Q: The target is a helix-turn-helix transcriptional regulator from Oenococcus: MSETYERAFQTATFENRVTSARNLRGWSIQDLAEKVAQSRGKDRLSINYIRSVISGHAHGRAYEETLEAIKQVLGI

The starting antibody Fv, its heavy (H:) and light (L:) chains each numbered sequentially, is: VH: EVKLLESGGGLVQPGGSQKLSCAASGFTFSKYWMSWVRQAPGKGLEWIGEINPNTGSANYTPSLKDKFIISRDNAKNTLYLQMSKVRSEDTALYYCARAYNMTLEYWGQGTTLTVSS VL: DIVMTQAAFSNPVTLGTSASISCRSSKSVVDDDGNYYLYWYLQKPGQSPQLLIYQLSKRASGVPDRFSSSGSGTDFTLRISRVEAEDVGVYYCAQNYDNPLTFGGGTKLEIK

Modelled complex:
């Protein structure tokens, strides 16, 4: 098993935690994206980018800050 | 080598149903978001929707959500598009595409659905 | 939905000269972090679409550097320097800032 397998495993675990935490709160992905934007003091974040950060399929400016905001907003 | 092969097209009567398939090989299918895109004859590209590799949840173009169901079978490396109540404007070439970094980076050759009058 | 607008045809170009293809979005596709959710695809005659440009200005693997793309939050230009015969086809811009992912209507590049 390579670094690619380990990364995919950890990404899948995180996405499951996000889904569980979001469902507990009754939040859609759009609701989560709005909370993440508010947490970061931003007005305009892409919902699709947040989805991609959760699934491990994206990078870009402020990737780490977005990832941390997701964790903080969901308490995970 | 990444390969995507759509199948299941053909002639369908209005009001009918059809299920398209996309067979994937050359990559770890279960790790990738997949999309369906269609192209009516002589027209541009229309994104139908996408499906999450981990949860199986799908997102759709809103005007199309009641017509299409996207599903996947990760054990069979296969993506599906189920259509219902087809109409003449659903006549199109249907592509599957593998997504990476929010981009449709690899596309299949497409399969043609023709809805008769 | 974010509407992507392109002219259906470019001006025909002479081989070896430059071409520009414009695209406009109905809403900004840049976020407050400066990420651009703008993409270009080429569909050559009789072929599937292929990715050319992602994230406004990054070339996909195997795309020659004579393809470049730039723009603002709503106005974008794909530039092709030294146009070759194999560049003939329809060029689509697309956004993935918001669902649904939307394509422009496509711009056909023609050679004189």
């Amino acid at each position: 098993m390579s670094e690619t397998y380990e990364r995919a495993f950890q990404t899948a675990t995180f996405e499951n935690r996000v889904t569980s935490a979001r469902n507990l709160r009754g939040w859609s992905i759009q609701d989560l994206a709005e909370k993440v934007a508010q947490s970061r003091g931003k007005d305009r974040l892409s919902i699709n980018y947040i989805r991609s950060v959760i699934s491990g399929h994206a990078h870009g400016r402020a990737y780490e800050e977005t990832l941390e905001a997701i964790k903080q907003v969901l308490g995970i | 080598e990444v390969k995507l092969l759509e199948s299941g097209g053909g002639l369908v009567q209005p009001g009918g149903s059809q299920k398209l398939s996309c067979a994937a090989s050359g990559f770890t299918f279960s790790k990738y978001w997949m999309s369906w895109v269609r192209q009516a004859p002589g027209k541009g590209l229309e994104w139908i929707g996408e499906i999450n590799p981990n949860t199986g949840s799908a997102n759709y173009t809103p005007s199309l959500k009641d017509k299409f169901i996207i599903s996947r079978d990760n054990a069979k490396n296969t993506l599906y598009l189920q259509m219902s109540k087809v109409r003449s404007e659903d006549t199109a070439l249907y592509y599957c595409a593998r997504a990476y970094n929010m981009t449709l980076e690899y596309w299949g050759q497409g399969t043609t659905l023709t809805v008769s009058s | 939905d974010i509407v992507m607008t392109q002219a259906a045809f470019s001006n025909p170009v002479t081989l070896g000269t430059s071409a520009s293809i414009s695209c406009r979005s109905s809403k900004s596709v840049v976020d407050d972090d400066g990420n651009y959710y703008l993409y270009w695809y080429l569909q050559k005659p009789g072929q599937s679409p292929q990715l050319l440009i992602y994230q406004l200005s990054k070339r996909a693997s195997g795309v020659p550097d004579r393809f470049s793309s730039s723009g603002s939050g709503t106005d974008f230009t794909l530039r092709i320097s030294r146009v070759e015969a194999e560049d003939v086809g329809v060029y689509y811009c697309a956004q993935n800032y918001d669902n649904p992912l939307t394509f422009g209507g496509g711009t056909k590049l023609e050679i004189k």

A: Every structure here is modeled, so every effect on binding is a prediction, not a measurement.

Q: I'm planning to introduce L:D98->N in CDR-L3, where the starting model is too uncertain to assign contacts. What happens to predicted binding?

A: It increases greatly, and this variant becomes the parent, the design that mutations build on. A credible pose appears, with L:N98 just grazing target N48. That contact explains little; shedding the charge may be what helps.

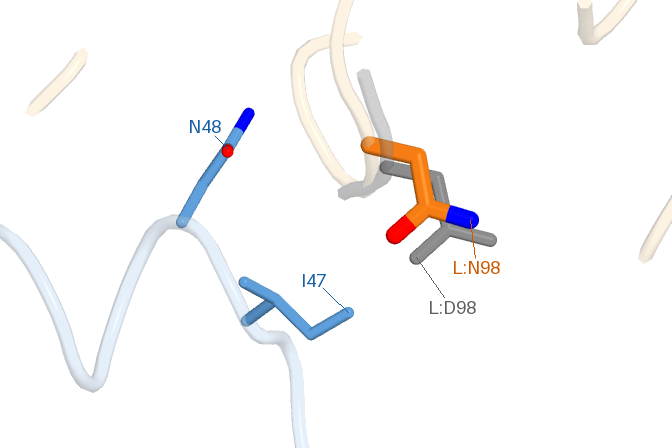
L:D98->N near target I47 and N48, with the old side chain gray, the new one orange and target residues blue. These views use one predicted model apiece and draw its polar contacts as dashes; only those that persist from model to model count as bonds in the text.

Q: L:Y37 in CDR-L1 rests against target S46 and Y49. Is L:Y37->F likely to gain or lose affinity?

A: Likely neither, so the parent stays. Phenylalanine keeps both contacts, suggesting that the hydroxyl is dispensable.

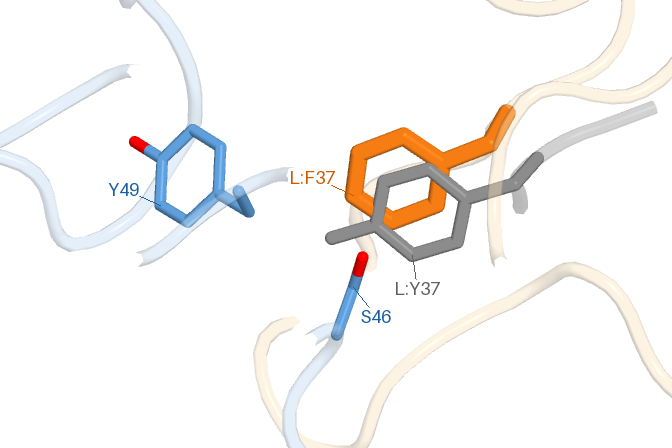
L:Y37->F beside target S46 and Y49.

Q: Which direction does predicted binding move with H:E105->D + L:S28->N + L:Y37->F? H:E105 has no lasting contact, L:S28 makes a backbone hydrogen bond to target R44, and L:Y37 meets S46 and Y49.

A: It stays about flat, and nothing is kept. L:N28 retains the bond and adds packing against R44, the ring contacts persist, and H:D105 stays uninvolved. Elsewhere, H:T55 loses touch with target E15.

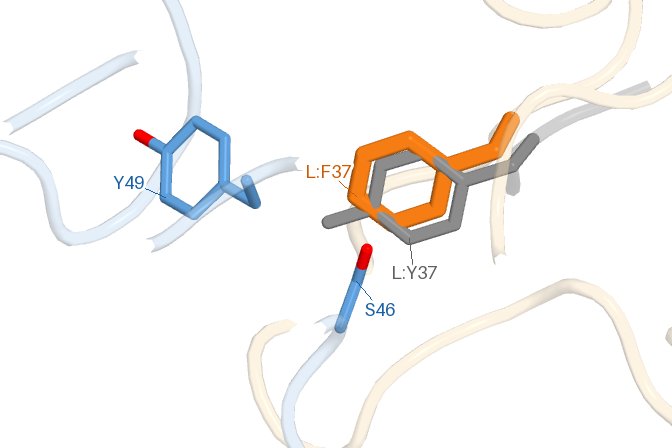
The L:Y37->F mutation of this variant, with target S46 and Y49.

Q: L:N96 in CDR-L3 hydrogen-bonds to target N48 through both backbone and side chain. Is L:N96->F predicted to bind worse than the parent?

A: Yes, far worse, with no reliable pose, so it is dropped. Phenylalanine cannot supply the side-chain bond and probably crowds this polar spot.

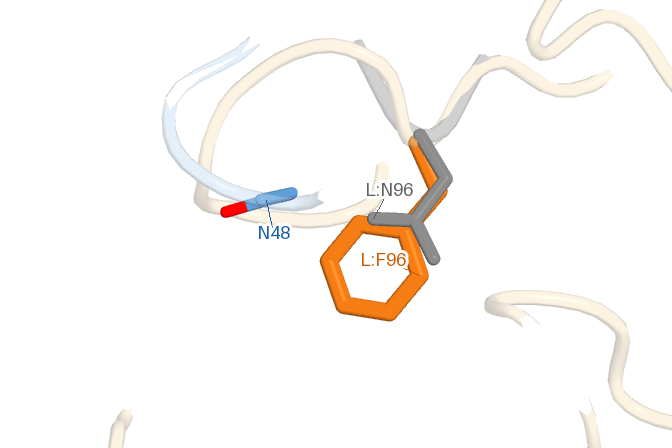
L:N96->F on the parent's pose, with target N48.

Q: L:D31 brushes target R44, L45 and S46, L:Y37 lies against S46 and Y49, and L:N98 grazes N48. If built, would L:D31->E + L:Y37->E + L:N98->D be expected to beat the parent?

A: No, it would probably fall far short, and the parent stays. The model finds no convincing placement. Restoring the starting aspartate and swapping a packing ring for a charge are both plausible causes, but neither is isolated.

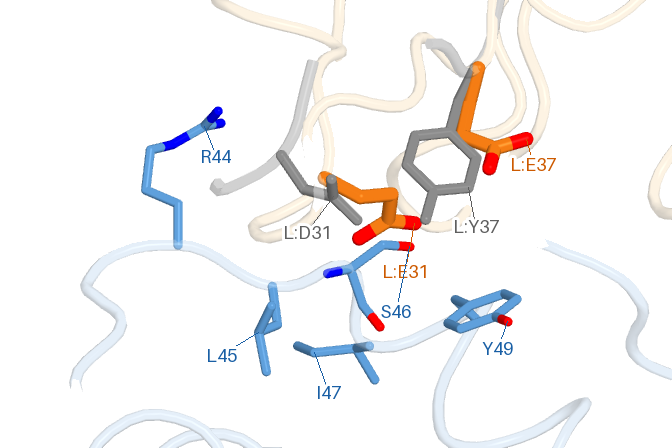
L:D31->E and L:Y37->E on the parent's pose, with target R44 through I47 and Y49.

Q: L:Y97 in CDR-L3 lies along target R44, L45 and S46, hydrogen-bonding to R44 and, through backbone, to S46. What does L:Y97->K do to predicted binding?

A: Binding drops sharply and the pose becomes uncertain, so tyrosine stays. Lysine removes the broad ring and brings positive charge near an arginine, probably a poor match on both counts.

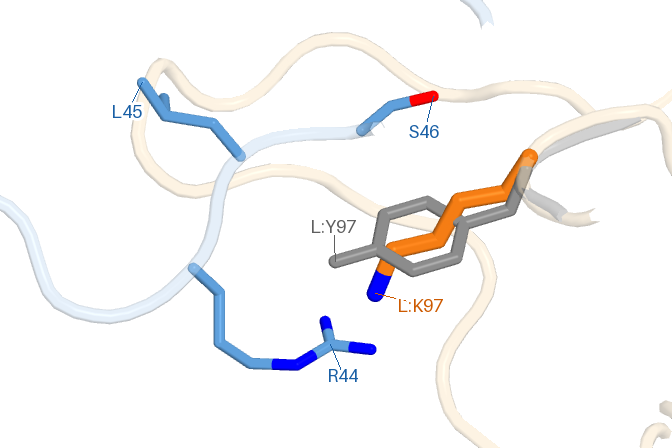
L:Y97->K on the parent's pose, with target R44, L45 and S46.

Q: Assess the likely affinity of L:S28->N + L:Y37->F + L:N99->D. The old residues respectively bond to target R44, pack against S46 and Y49, and bond to N48.

A: Affinity probably holds, leaving the parent in place. Those contacts survive, L:N28 packs against R44, and L:D99 adds a salt bridge to target R51. H:M102 gains target A58, but H:K31 loses its bond to H57, and H:W33 its R51 packing and S55 bond. Gains and losses may cancel.

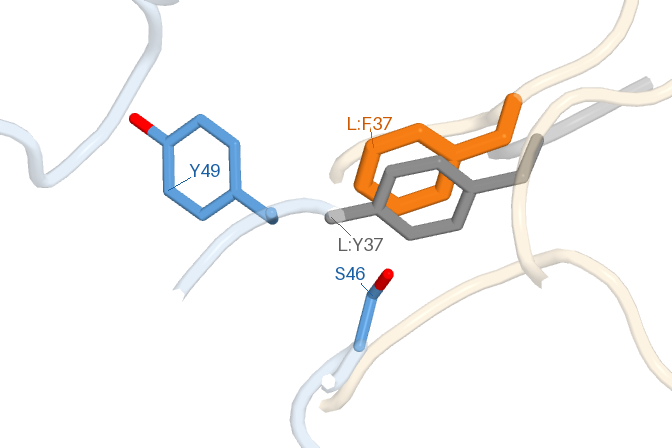
This variant's L:Y37->F, next to target S46 and Y49.

Q: Neither H:A99 in CDR-H3 nor L:Y36 in CDR-L1 steadily touches the target, while L:Y37 meets S46 and Y49. Which way does predicted binding move with H:A99->V + L:Y36->T + L:Y37->F?

A: Upward, and all three enter the parent. The contacts don't explain it: L:F37 packs as before, the other two make no steady contact, and H:Y100 loses a hydrogen bond to target H59. Since L:Y37->F alone is neutral, the others may help by shaping their loops.

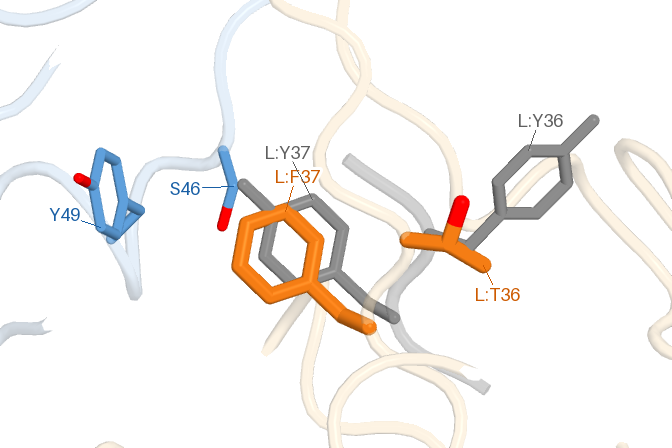
L:Y37->F and L:Y36->T, with target S46 and Y49.

Q: H:N59 skims target R51, and L:F37 sits against S46 and Y49. L:D32 packs along target K42 to R44 and bonds to the backbone of D43 and R44, despite D43's like charge. Is H:N59->V + L:D32->Q + L:F37->Q predicted to be worse than the parent?

A: Yes, much worse, with no dependable pose, and it is discarded. The longer glutamine may disrupt L:D32's close backbone fit, and the ring at L:37 is gone too, so the cause is unresolved.

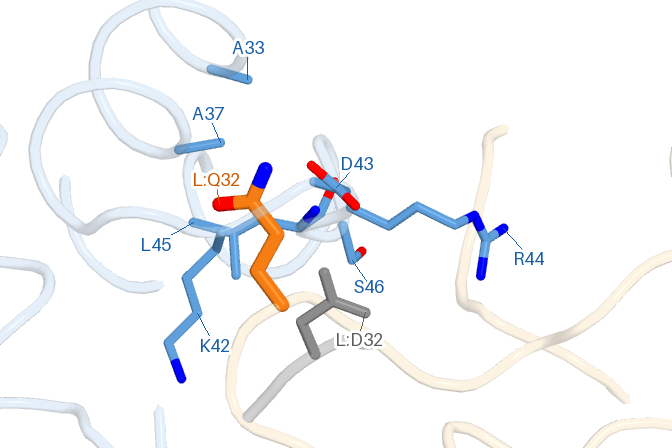
L:D32->Q on the parent's pose, with target A33, A37 and K42 through S46.

Q: L:S28 has its backbone hydrogen bond to target R44. Would L:S28->N alone be expected to beat the parent?

A: Probably not; they'd be about even, so serine stays. Asparagine keeps the bond and leans on R44, while H:N54 picks up target A12. These extra contacts seem to add little.

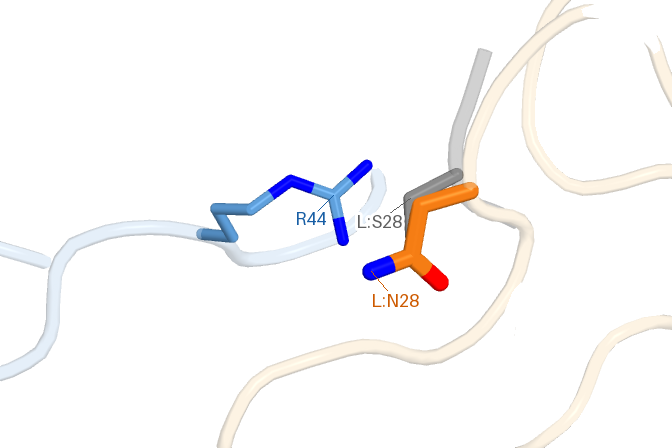
L:S28->N beside target R44.

Q: I'm planning L:D31->N + L:D33->K + L:N96->Y. L:D31 contacts target L45, L:D33 forms salt bridges with R40 and K42 and touches A62, and L:N96 bonds to N48. What happens to predicted binding?

A: It decreases steeply, no clear pose remains, and the parent stands. Lysine would face two positive residues, and tyrosine repeats the bulk of phenylalanine at L:96. Either could be responsible.

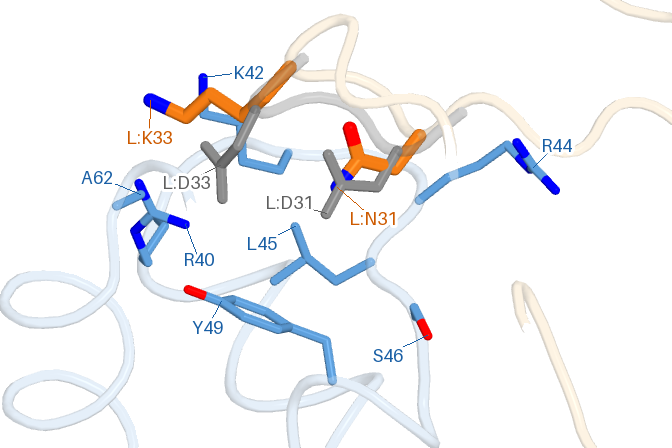
L:D33->K and L:D31->N on the parent's pose, with target R40, K42, R44 through S46, Y49 and A62.

Q: L:S28 bonds to target R44, L:V29 has no regular contact, and L:N99 bonds to N48. Is L:S28->N + L:V29->I + L:N99->D likely to gain or lose affinity?

A: Likely to gain, and it becomes the parent. Both bonds persist, L:N28 packs against R44, and L:D99 pairs with target R51. L:I29 makes no steady contact but might brace CDR-L1. The salt bridge is a tempting explanation, yet it also appears in an earlier neutral variant, so credit belongs to the combination.

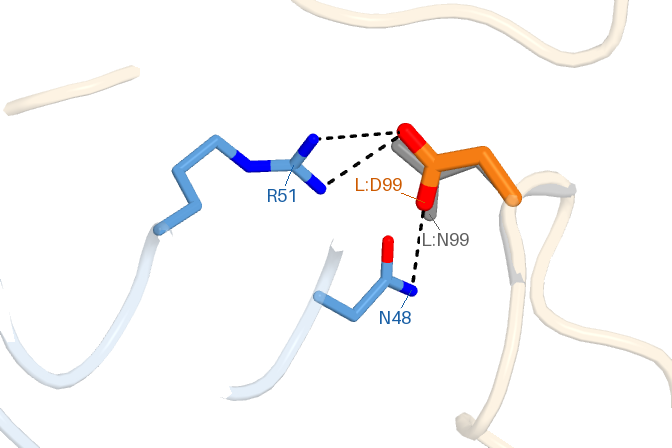
L:N99->D with target N48 and R51.

Q: H:W33 in CDR-H1 covers target R51, S55 and H57 and hydrogen-bonds to S55, while H:E50 and H:N59 only skim R51. Where does predicted binding go with H:W33->F + H:E50->K + H:N59->D?

A: Downward, so none is kept. H:F33 retains only the S55 packing, H:K50 grazes N48, and H:D59 loses contact. H:N54's bond to target N16 and H:M102's contact with A58 also vanish. Losing tryptophan's large ring and hydrogen-bond donor may contribute, as may a lysine near R51.

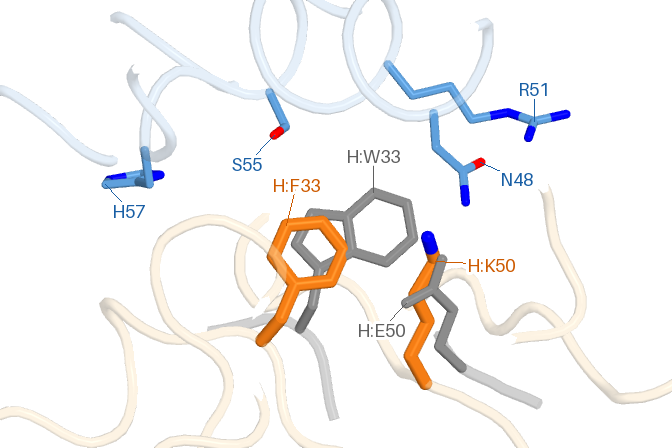
H:W33->F and H:E50->K, with target N48, R51, S55 and H57.

Q: H:S57 and H:A58 in CDR-H2 and H:E105 in CDR-H3 all lack steady target contacts. Is H:S57->T + H:A58->T + H:E105->D predicted to bind worse than the parent?

A: No, they're comparable, and the parent is retained. The new residues don't engage the target either, which may be why these modest changes are tolerated.

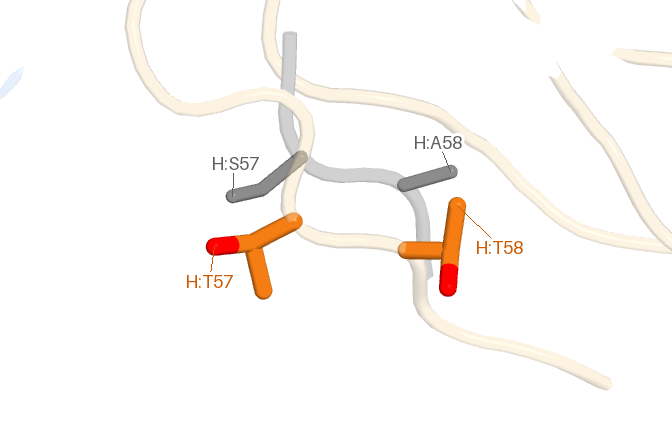
H:S57->T and H:A58->T, with no target residue near enough to draw.

Q: H:Y100 rests on target H57, L:N96 bonds to N48, and L:Y97 bonds to R44 and S46. Would H:Y100->F + L:N96->S + L:Y97->K be expected to beat the parent?

A: No, it would probably fall far short, lacking a trustworthy pose, and it is set aside. L:Y97->K is already damaging alone, so this says little about the other two.

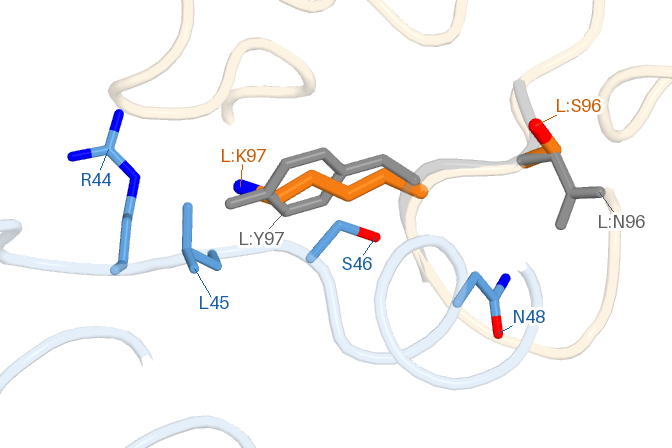
L:Y97->K and L:N96->S, with target R44, L45, S46 and N48.

Q: H:T28 has no lasting contact, L:V30 makes a backbone bond to target R44, and L:D33 pairs with R40 and K42 and touches A62. What happens to predicted binding with H:T28->D + L:V30->G + L:D33->H?

A: It falls heavily, with no settled pose, and the parent stays. Histidine gives up the charge behind both salt bridges, and glycine may loosen CDR-L1, though their effects cannot be separated.

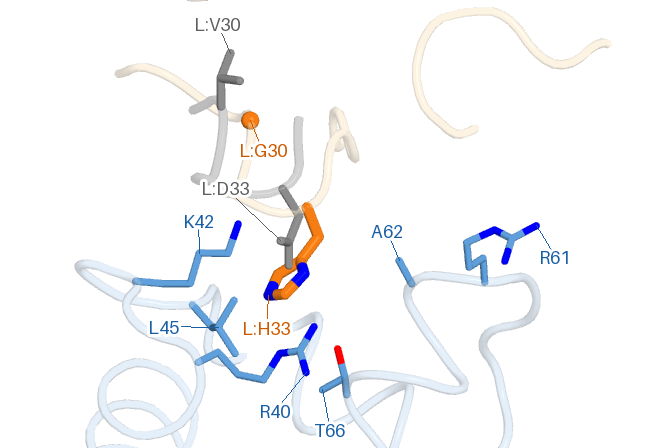
L:D33->H and L:V30->G, with target R40, K42, L45, R61, A62 and T66.

Q: Which design is best overall?

A: The one carrying H:A99->V + L:S28->N + L:V29->I + L:Y36->T + L:Y37->F + L:D98->N + L:N99->D. It is predicted to bind far better than the start, with moderate confidence in its interface: VH: EVKLLESGGGLVQPGGSQKLSCAASGFTFSKYWMSWVRQAPGKGLEWIGEINPNTGSANYTPSLKDKFIISRDNAKNTLYLQMSKVRSEDTALYYCARVYNMTLEYWGQGTTLTVSS VL: DIVMTQAAFSNPVTLGTSASISCRSSKNIVDDDGNTFLYWYLQKPGQSPQLLIYQLSKRASGVPDRFSSSGSGTDFTLRISRVEAEDVGVYYCAQNYNDPLTFGGGTKLEIK

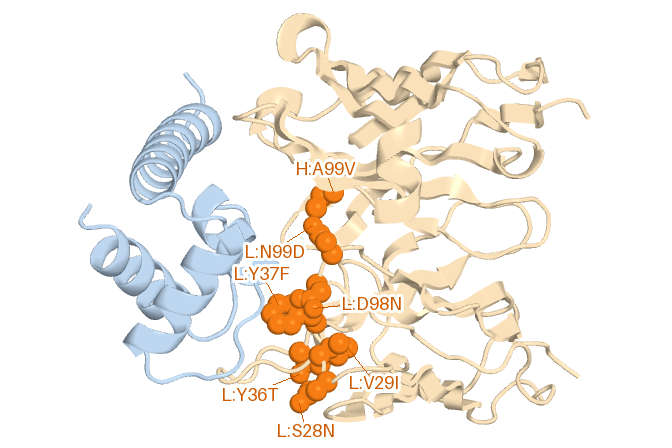
The final complex, target pale blue and binder pale orange, with mutated side chains as orange spheres.

Q: What does this target want from a binder?

A: The predictions favor acidic residues facing its basic ones: L:D33 at R40 and K42, and, less certainly, L:D99 at R51. L:N28, L:V30 and L:D32 hold the loop around target R44 largely through backbone bonds. Single mutations most clearly support asparagine at L:96, which bonds to target N48, asparagine over aspartate at L:98, and tyrosine at L:97. Either tyrosine or phenylalanine suits L:37 against target S46 and Y49.

On the heavy side, the models favor the large ring of H:W33 over target R51, S55 and H57. H:Y100 and H:N101 also engage H57, H:M102 packs against N48, Y49, S52 and A58, and H:N52 and H:N54 bond to E15, though these roles are not tested individually.

The predictions argue against a bulky ring at L:96, lysine at L:97 and aspartate at L:98. On evidence from combined mutations only, they also discourage losing the aspartates at L:32 and L:33, the ring at L:37 or the tryptophan at H:33.